The binder, an antibody Fv, covered a face of β-strands and two adjoining loops on a UBX domain-containing protein from Mesangiospermae. This surface combined exposed phenylalanines and small hydrophobic residues with arginines and glutamates. All structures and binding outcomes were computed, not measured.

Target sequence: MQKASVLIRFPTGERKERRFNSSTTITSLYDYVDSLDCLKAEKYSLVSNFPRVTYGPEKHSQTLEEAGLHPQASLFIEIEQ

Starting design: VH: EVQLVESGGGLVQPGKSLKLSCEASGFTFSKQDMHWVRQAPGRGLESVAYINYQGSTKKYADAVKGRFTVSRDNAKNLLFLQMNILKSEDTAMYYCARDGYLGTYWGQGTMVTVSS VL: DIQMTQSPSSLPASLGDRVTINCQASQDLFGAVNWYQQKPGKAPKLLIYYAYNLADGVPSRFSGSGSGRDSSFTISSLESEDIGSYYCQQDVSSLWTFGPGTKLEIK

Predicted complex (target, then binder):
Amino acid sequence: MQKASVLIRFPTGERKERRFNSSTTITSLYDYVDSLDCLKAEKYSLVSNFPRVTYGPEKHSQTLEEAGLHPQASLFIEIEQ
Amino acid sequence: EVQLVESGGGLVQPGKSLKLSCEASGFTFSKQDMHWVRQAPGRGLESVAYINYQGSTKKYADAVKGRFTVSRDNAKNLLFLQMNILKSEDTAMYYCARDGYLGTYWGQGTMVTVSS
Amino acid sequence: DIQMTQSPSSLPASLGDRVTINCQASQDLFGAVNWYQQKPGKAPKLLIYYAYNLADGVPSRFSGSGSGRDSSFTISSLESEDIGSYYCQQDVSSLWTFGPGTKLEIK
Repeated sequence: MQKASVLIRFPTGERKERRFNSSTTITSLYDYVDSLDCLKAEKYSLVSNFPRVTYGPEKHSQTLEEAGLHPQASLFIEIEQ
Repeated sequence: EVQLVESGGGLVQPGKSLKLSCEASGFTFSKQDMHWVRQAPGRGLESVAYINYQGSTKKYADAVKGRFTVSRDNAKNLLFLQMNILKSEDTAMYYCARDGYLGTYWGQGTMVTVSS
Repeated sequence: DIQMTQSPSSLPASLGDRVTINCQASQDLFGAVNWYQQKPGKAPKLLIYYAYNLADGVPSRFSGSGSGRDSSFTISSLESEDIGSYYCQQDVSSLWTFGPGTKLEIK
């Protein structure tokens, strides 16, 4: 079973790492971030850089492997206004 | 056309202060974390300071804690480094660098020389 | 507080050589390692991000790898424009840490 290490960069400057099965979906990343309750119900997107990809609802069913977030990835939180 | 332009460097005596500025253009500065990184002549890269895009979290290298303060003015697209109690070992080229989802980008640097 | 080491510190090489630079961290980086090239008198330029991804416009002769505490950077066939200094950098923590650098020189 392949793992993906995902480092998530929060607006506060906090960096949180968690491992997921690569077969799980982008929805699992959003569920993890929501579970931390640190964005105070603000709307947000997960974004990668180089190239910039916004992981919106149309991508939530992709696996981490399909999205290129395996074996390692770093994602940013972009607060929507 | 992304630009980061550092200014405020110069020759200064030990124990004195300088304030560096970094003016950003060509991207949404208020949504990007920023860094100050320095390089002494003939030496490697050394992180100096970090500030998140909200300005709420700041981190410093041990060598500058208590002497340097990073700050930002998001309305004016400016990043600052206040350097107090300067020492000869602070002599370096100082770069500002953008971090965040738009990707890393570095300015061309401003030189600070601390000498009697 | 993450220490980074780099080997070799100086690397004389000939055009066309395969060049490898190694970087080690005091703790697991989870793939959050970047590689920079710096030419004399210039700002650092990002080449590789997150262990193995090429930055935009970087030639395919550059590559990276890494797991755990160990990372490496390779130029498959050295060209004259590749001469300069190379630095690894951890991006796990908010405050960056760089390796001490490797000076790549023409033999």

Residues were numbered sequentially along each chain. Each step was compared with the baseline, the best design up to that point.

## Step 1: light-chain Y50L

Light-chain Tyr50, in CDR-L2, rested against target Ser74. Y50L was expected to leave binding about as it was, and was not kept. Leucine still reached Ser74, suggesting that this contact needed no ring, although two hydrogen bonds elsewhere were lost.

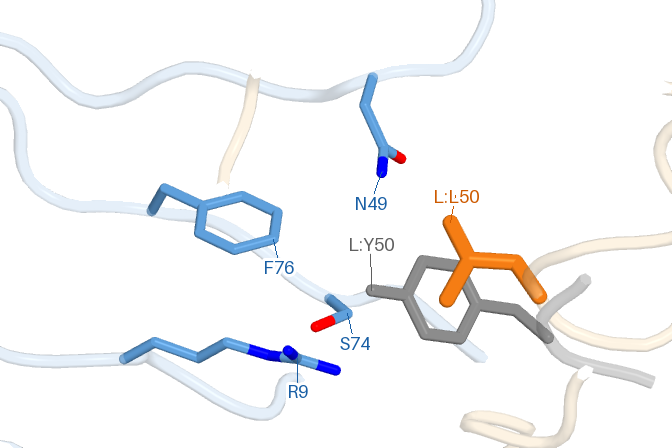
Light-chain Y50L (old side chain gray, new orange) with target Arg9, Asn49, Ser74 and Phe76 (blue). Dashes in these pictures mark polar contacts in a single prediction; the text counts only contacts that most of the models share.

## Step 2: light-chain Y52W

Light-chain Tyr52, in CDR-L2, grazed target Pro71 and Gln72. Taken on its own, Y52W appeared roughly neutral for predicted binding and was set aside. The larger ring lay more fully against both residues, apparently to little benefit.

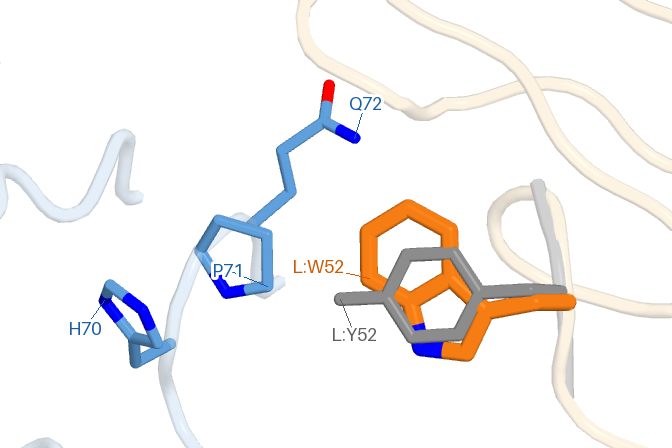
Light-chain Y52W with target His70, Pro71 and Gln72.

## Step 3: heavy-chain G100K + Y101R

In CDR-H3, the heavy-chain Gly100 backbone hydrogen-bonded to target Asn49, while heavy-chain Tyr101 contacted target Val47, Phe76 and Glu78, hydrogen-bonding to the last. Had G100K + Y101R been adopted, the target would have been held more weakly, by prediction. No reliable pose emerged. Losing the ring or adding positive charge may have been responsible, but the mutations were not separated.

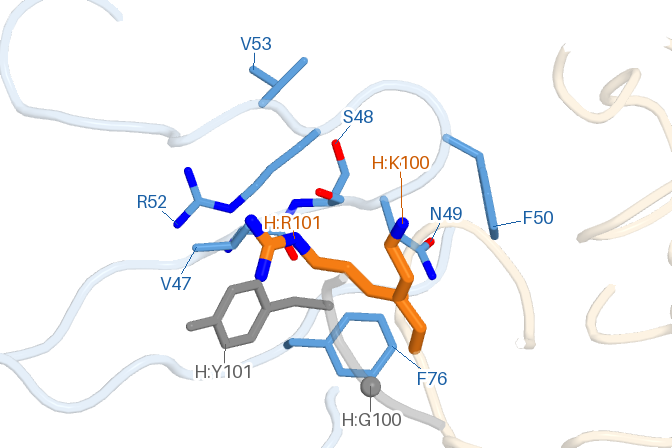
Heavy-chain G100K + Y101R laid onto the earlier pose, with target Val47, Asn49, Arg52 and Phe76.

## Step 4: heavy-chain G100A

Heavy-chain Gly100 met target Asn49 through its backbone. The computed interface with G100A was likely far better than that of the baseline, and the mutation was kept. The hydrogen bond persisted, heavy-chain Tyr50 settled against target Gly13, and light-chain Asp91 lost a backbone hydrogen bond to target Arg15. Alanine, being less flexible than glycine, may have steadied CDR-H3.

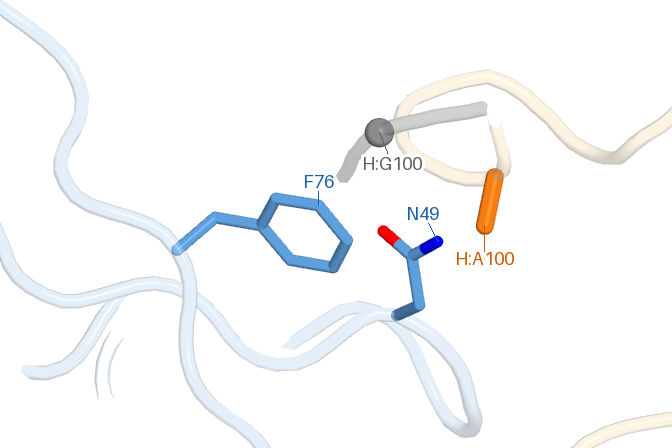
Heavy-chain G100A with target Asn49 and Phe76.

## Step 5: light-chain F30I + A51T

Light-chain Phe30, in CDR-L1, covered target Ser5, Leu7 and Glu17; light-chain Ala51, in CDR-L2, had no lasting target contact. F30I + A51T made predicted binding stronger, and both were carried forward. Isoleucine covered the same residues, perhaps fitting the strands better, while threonine remained unengaged. Light-chain Asp91 gained a salt bridge and a backbone hydrogen bond to target Arg15. This step alone could not apportion the credit.

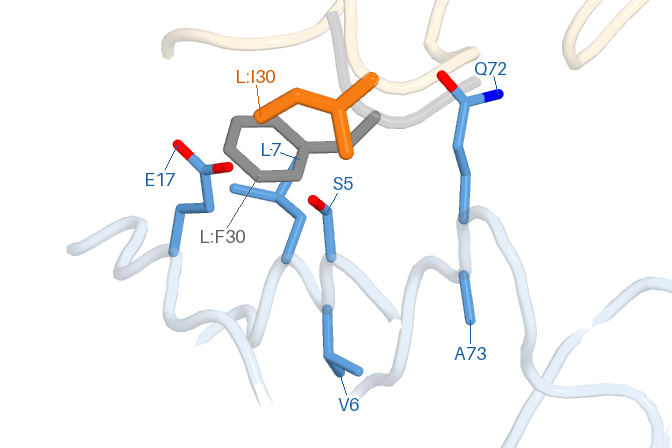
Light-chain F30I with target Ser5, Leu7 and Glu17.

## Step 6: heavy-chain A100G + light-chain N53S

The heavy-chain Ala100 backbone hydrogen-bonded to target Asn49, and light-chain Asn53, in CDR-L2, leaned on target Phe50. A100G + N53S was expected to weaken binding and was dropped. Serine kept the Phe50 contact and hydrogen-bonded to its backbone, but glycine only brushed target Arg9, Asn49 and Phe76. Step 4 made the return to glycine a plausible cause.

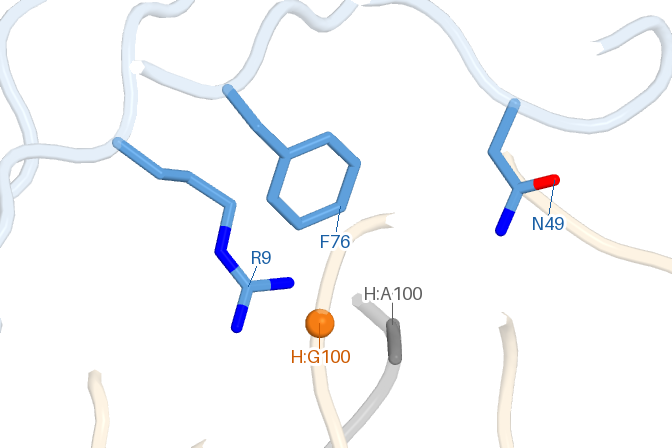
Heavy-chain A100G with target Arg9, Asn49 and Phe76.

## Step 7: heavy-chain Y50V + light-chain S94K

Heavy-chain Tyr50 (CDR-H2) lay against target Gly13, whose backbone hydrogen-bonded to light-chain Ser94 (CDR-L3). Taken as a pair, Y50V + S94K appeared to disfavor modelled binding strongly and was discarded. Valine made no stable contact, and lysine formed a salt bridge with target Glu14. The binder shifted, and CDR-H2 lost hydrogen bonds to target Pro11 and Thr12, which probably outweighed the contacts gained.

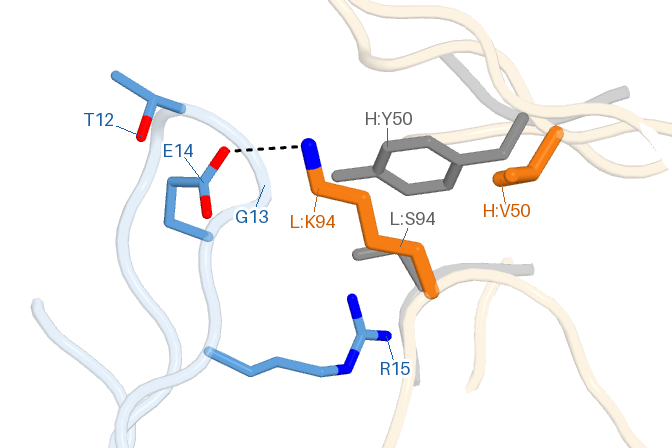
Heavy-chain Y50V + light-chain S94K with target Thr12, Gly13, Glu14 and Arg15.

## Step 8: heavy-chain Q54E + D99S

Heavy-chain Gln54 (CDR-H2) skimmed target Pro11 and Thr12, and heavy-chain Asp99 (CDR-H3) formed a salt bridge with target Arg15. Had Q54E + D99S been adopted, the predicted hold on the target would have been far weaker. The variant could not be placed with confidence. Removing the arginine's acidic partner was a plausible cause, though neither mutation was tested alone.

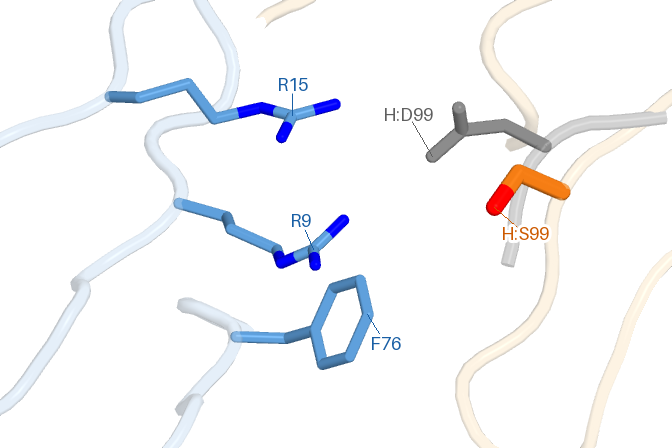
Heavy-chain D99S laid onto the earlier pose, with target Arg9, Arg15 and Phe76.

## Step 9: light-chain I30F

Light-chain Ile30 sat against target Ser5, Leu7 and Glu17. The computed interface with I30F was likely worse than that of the baseline, so isoleucine stayed. Phenylalanine kept Ser5 and Glu17 but missed Leu7 here. This reversal isolated position 30 and suggested that a branched aliphatic side chain suited the patch better than a flat ring.

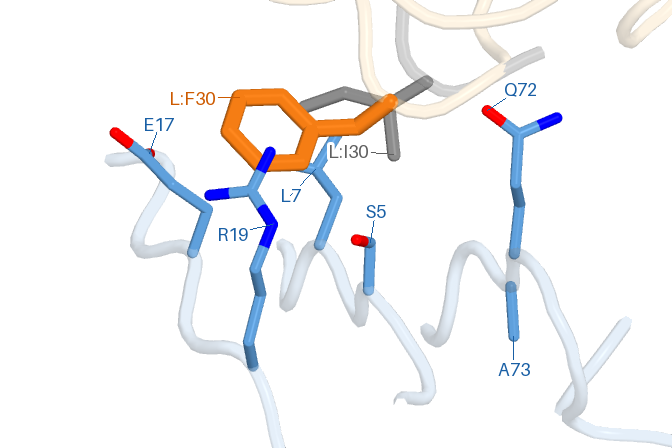
Light-chain I30F with target Ser5, Leu7 and Glu17.

## Step 10: heavy-chain Y53W

Heavy-chain Tyr53, in CDR-H2, rested on target Pro11. Y53W made modelled binding much weaker and was rejected. Tryptophan found no lasting contact, the pose moved, and contacts with target Thr12, Gly13 and Glu78 were lost. Aromatic rings often pair well with proline, but the indole was probably too bulky here.

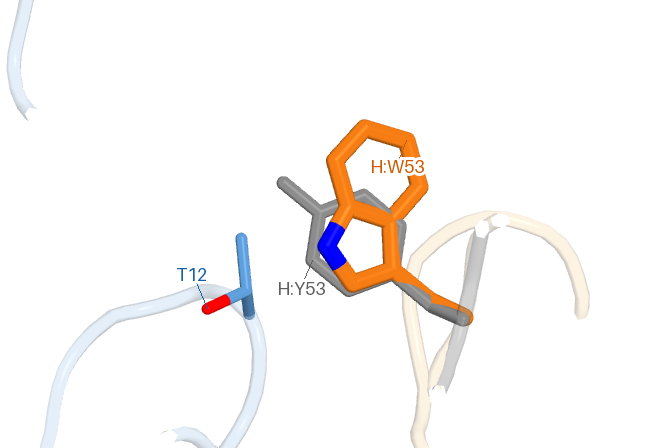
Heavy-chain Y53W with target Thr12, the old binder laid onto the new pose.

## Step 11: light-chain Y49I

Light-chain Tyr49, a framework residue, abutted target Phe50. Y49I was expected to improve binding and joined the baseline. Isoleucine retained the Phe50 contact, while light-chain Tyr50 moved from target Arg9 and Ser74 to Phe76, and heavy-chain Ala100 lost its hydrogen bond to target Asn49. The smaller side chain may have allowed better hydrophobic packing around the two phenylalanines.

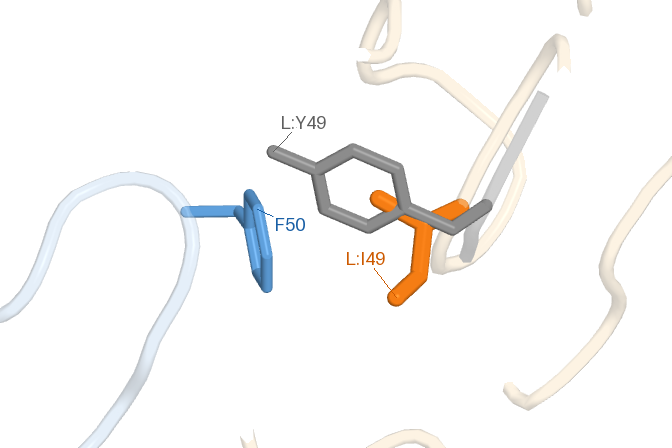
Light-chain Y49I with target Phe50.

## Step 12: heavy-chain T104Y

Heavy-chain Thr104, in CDR-H3, had no consistent target contact. Taken on its own, T104Y appeared about neutral in the prediction and was not retained. Tyrosine reached target Phe50, and polar contacts formed elsewhere, but lost light-chain contacts with target Gln72 and Phe76 may have offset these gains.

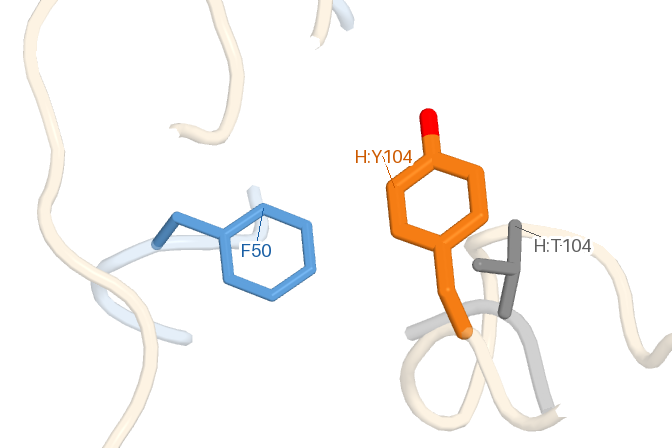
Heavy-chain T104Y with target Phe50.

## Step 13: heavy-chain L102K

Heavy-chain Leu102, in CDR-H3, made only glancing contact with target Phe50. Had L102K been adopted, the target would have been held far more weakly in the model. Lysine lay close to target Arg52, suggesting repulsion between the positive charges.

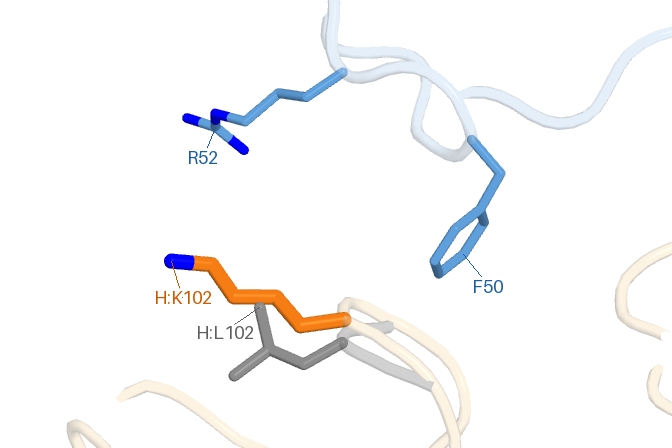
Heavy-chain L102K with target Phe50 and Arg52.

## Step 14: heavy-chain Y50Q

In this baseline, heavy-chain Tyr50 only grazed target Gly13. The predicted interface with Y50Q was likely worse, and tyrosine was retained. Glutamine, like valine earlier, made no stable target contact. The ring may have supported neighboring binder loops, although the contacts alone explained little.

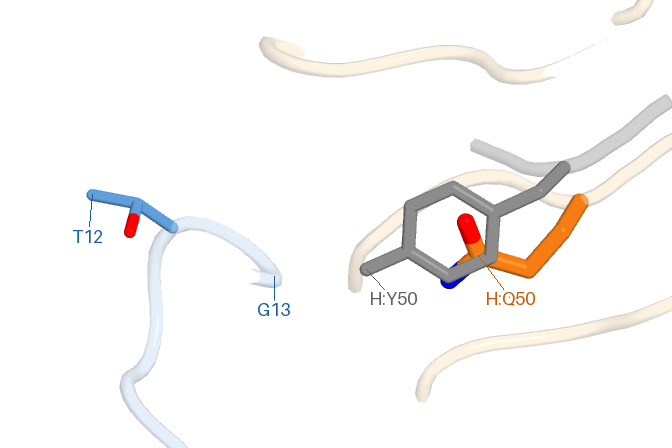
Heavy-chain Y50Q with target Thr12 and Gly13.

## Step 15: light-chain I30S

Light-chain Ile30 still covered target Ser5, Leu7 and Glu17. I30S made predicted binding weaker and was not kept. Serine hydrogen-bonded to Ser5 but left the other two uncovered, so a polar bond apparently could not replace the hydrophobic packing.

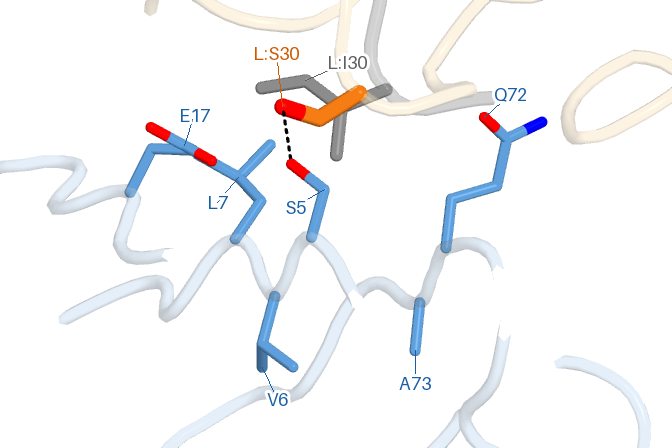
Light-chain I30S with target Ser5, Leu7 and Glu17.

## Step 16: heavy-chain D33N

Heavy-chain Asp33, in CDR-H1, had no persistent target contact. D33N was expected to weaken binding greatly and was discarded. Asparagine brushed target Pro11, heavy-chain Asn52 lost its hydrogen bond to that residue, and light-chain Tyr50 exchanged target Phe76 for Arg9. The aspartate may have organized CDR-H2 or complemented the target's positive charge from a distance.

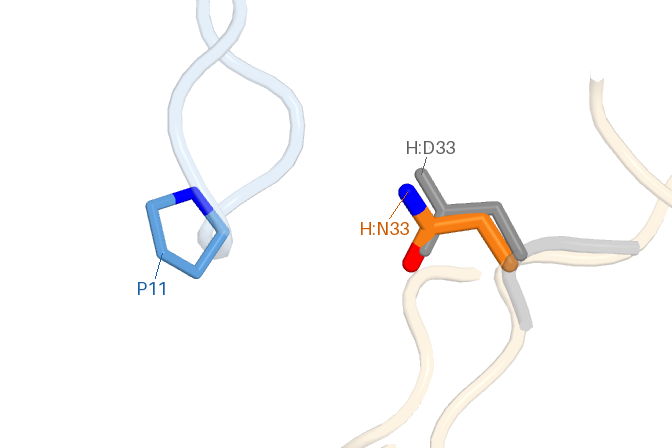
Heavy-chain D33N with target Pro11.

## Resulting design

The best design, reached in step 11, carried heavy-chain G100A and light-chain F30I + Y49I + A51T. It was predicted to bind far better than the starting design, with a confidently modelled interface.

Final design: VH: EVQLVESGGGLVQPGKSLKLSCEASGFTFSKQDMHWVRQAPGRGLESVAYINYQGSTKKYADAVKGRFTVSRDNAKNLLFLQMNILKSEDTAMYYCARDAYLGTYWGQGTMVTVSS VL: DIQMTQSPSSLPASLGDRVTINCQASQDLIGAVNWYQQKPGKAPKLLIIYTYNLADGVPSRFSGSGSGRDSSFTISSLESEDIGSYYCQQDVSSLWTFGPGTKLEIK

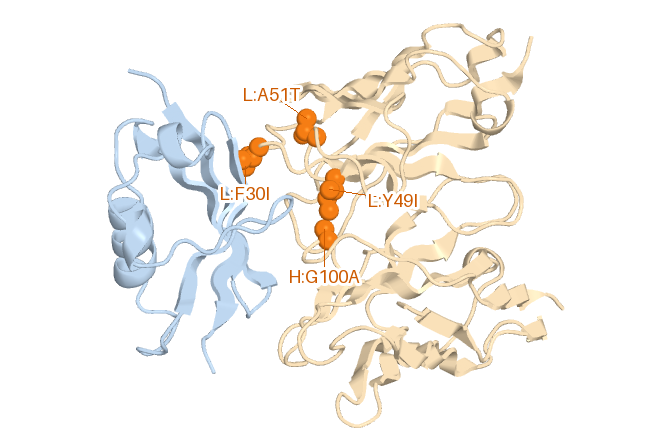
The final complex, with the target pale blue, the binder pale orange and side chains changed from the start as orange spheres.

## What the predictions favored

The predictions favored isoleucine at two light-chain positions: 30, over target Ser5, Leu7 and Glu17, and 49, against target Phe50. Light-chain Tyr50 and heavy-chain Tyr101 covered target Phe76, although leucine was tolerated at the former in the starting design. Heavy-chain Tyr101 also hydrogen-bonded to target Glu78, and alanine was preferred to glycine beside it at position 100.

The target's Pro11–Thr12 loop was held by heavy-chain Asn52 and Thr57, which hydrogen-bonded to its backbone, and by heavy-chain Tyr53. Tyrosine fared best among the residues tried at heavy-chain positions 50 and 53. Acidic residues appeared to suit target Arg9 and Arg15: light-chain Asp91 bridged both, and the predictions supported keeping heavy-chain Asp33 and, less certainly, Asp99.

The predictions argued against positive charge in CDR-H3 near target Arg52, tryptophan at heavy-chain position 53, and phenylalanine or serine at light-chain position 30. Added aromatic contact at light-chain position 52 or heavy-chain position 104 brought no clear computed gain.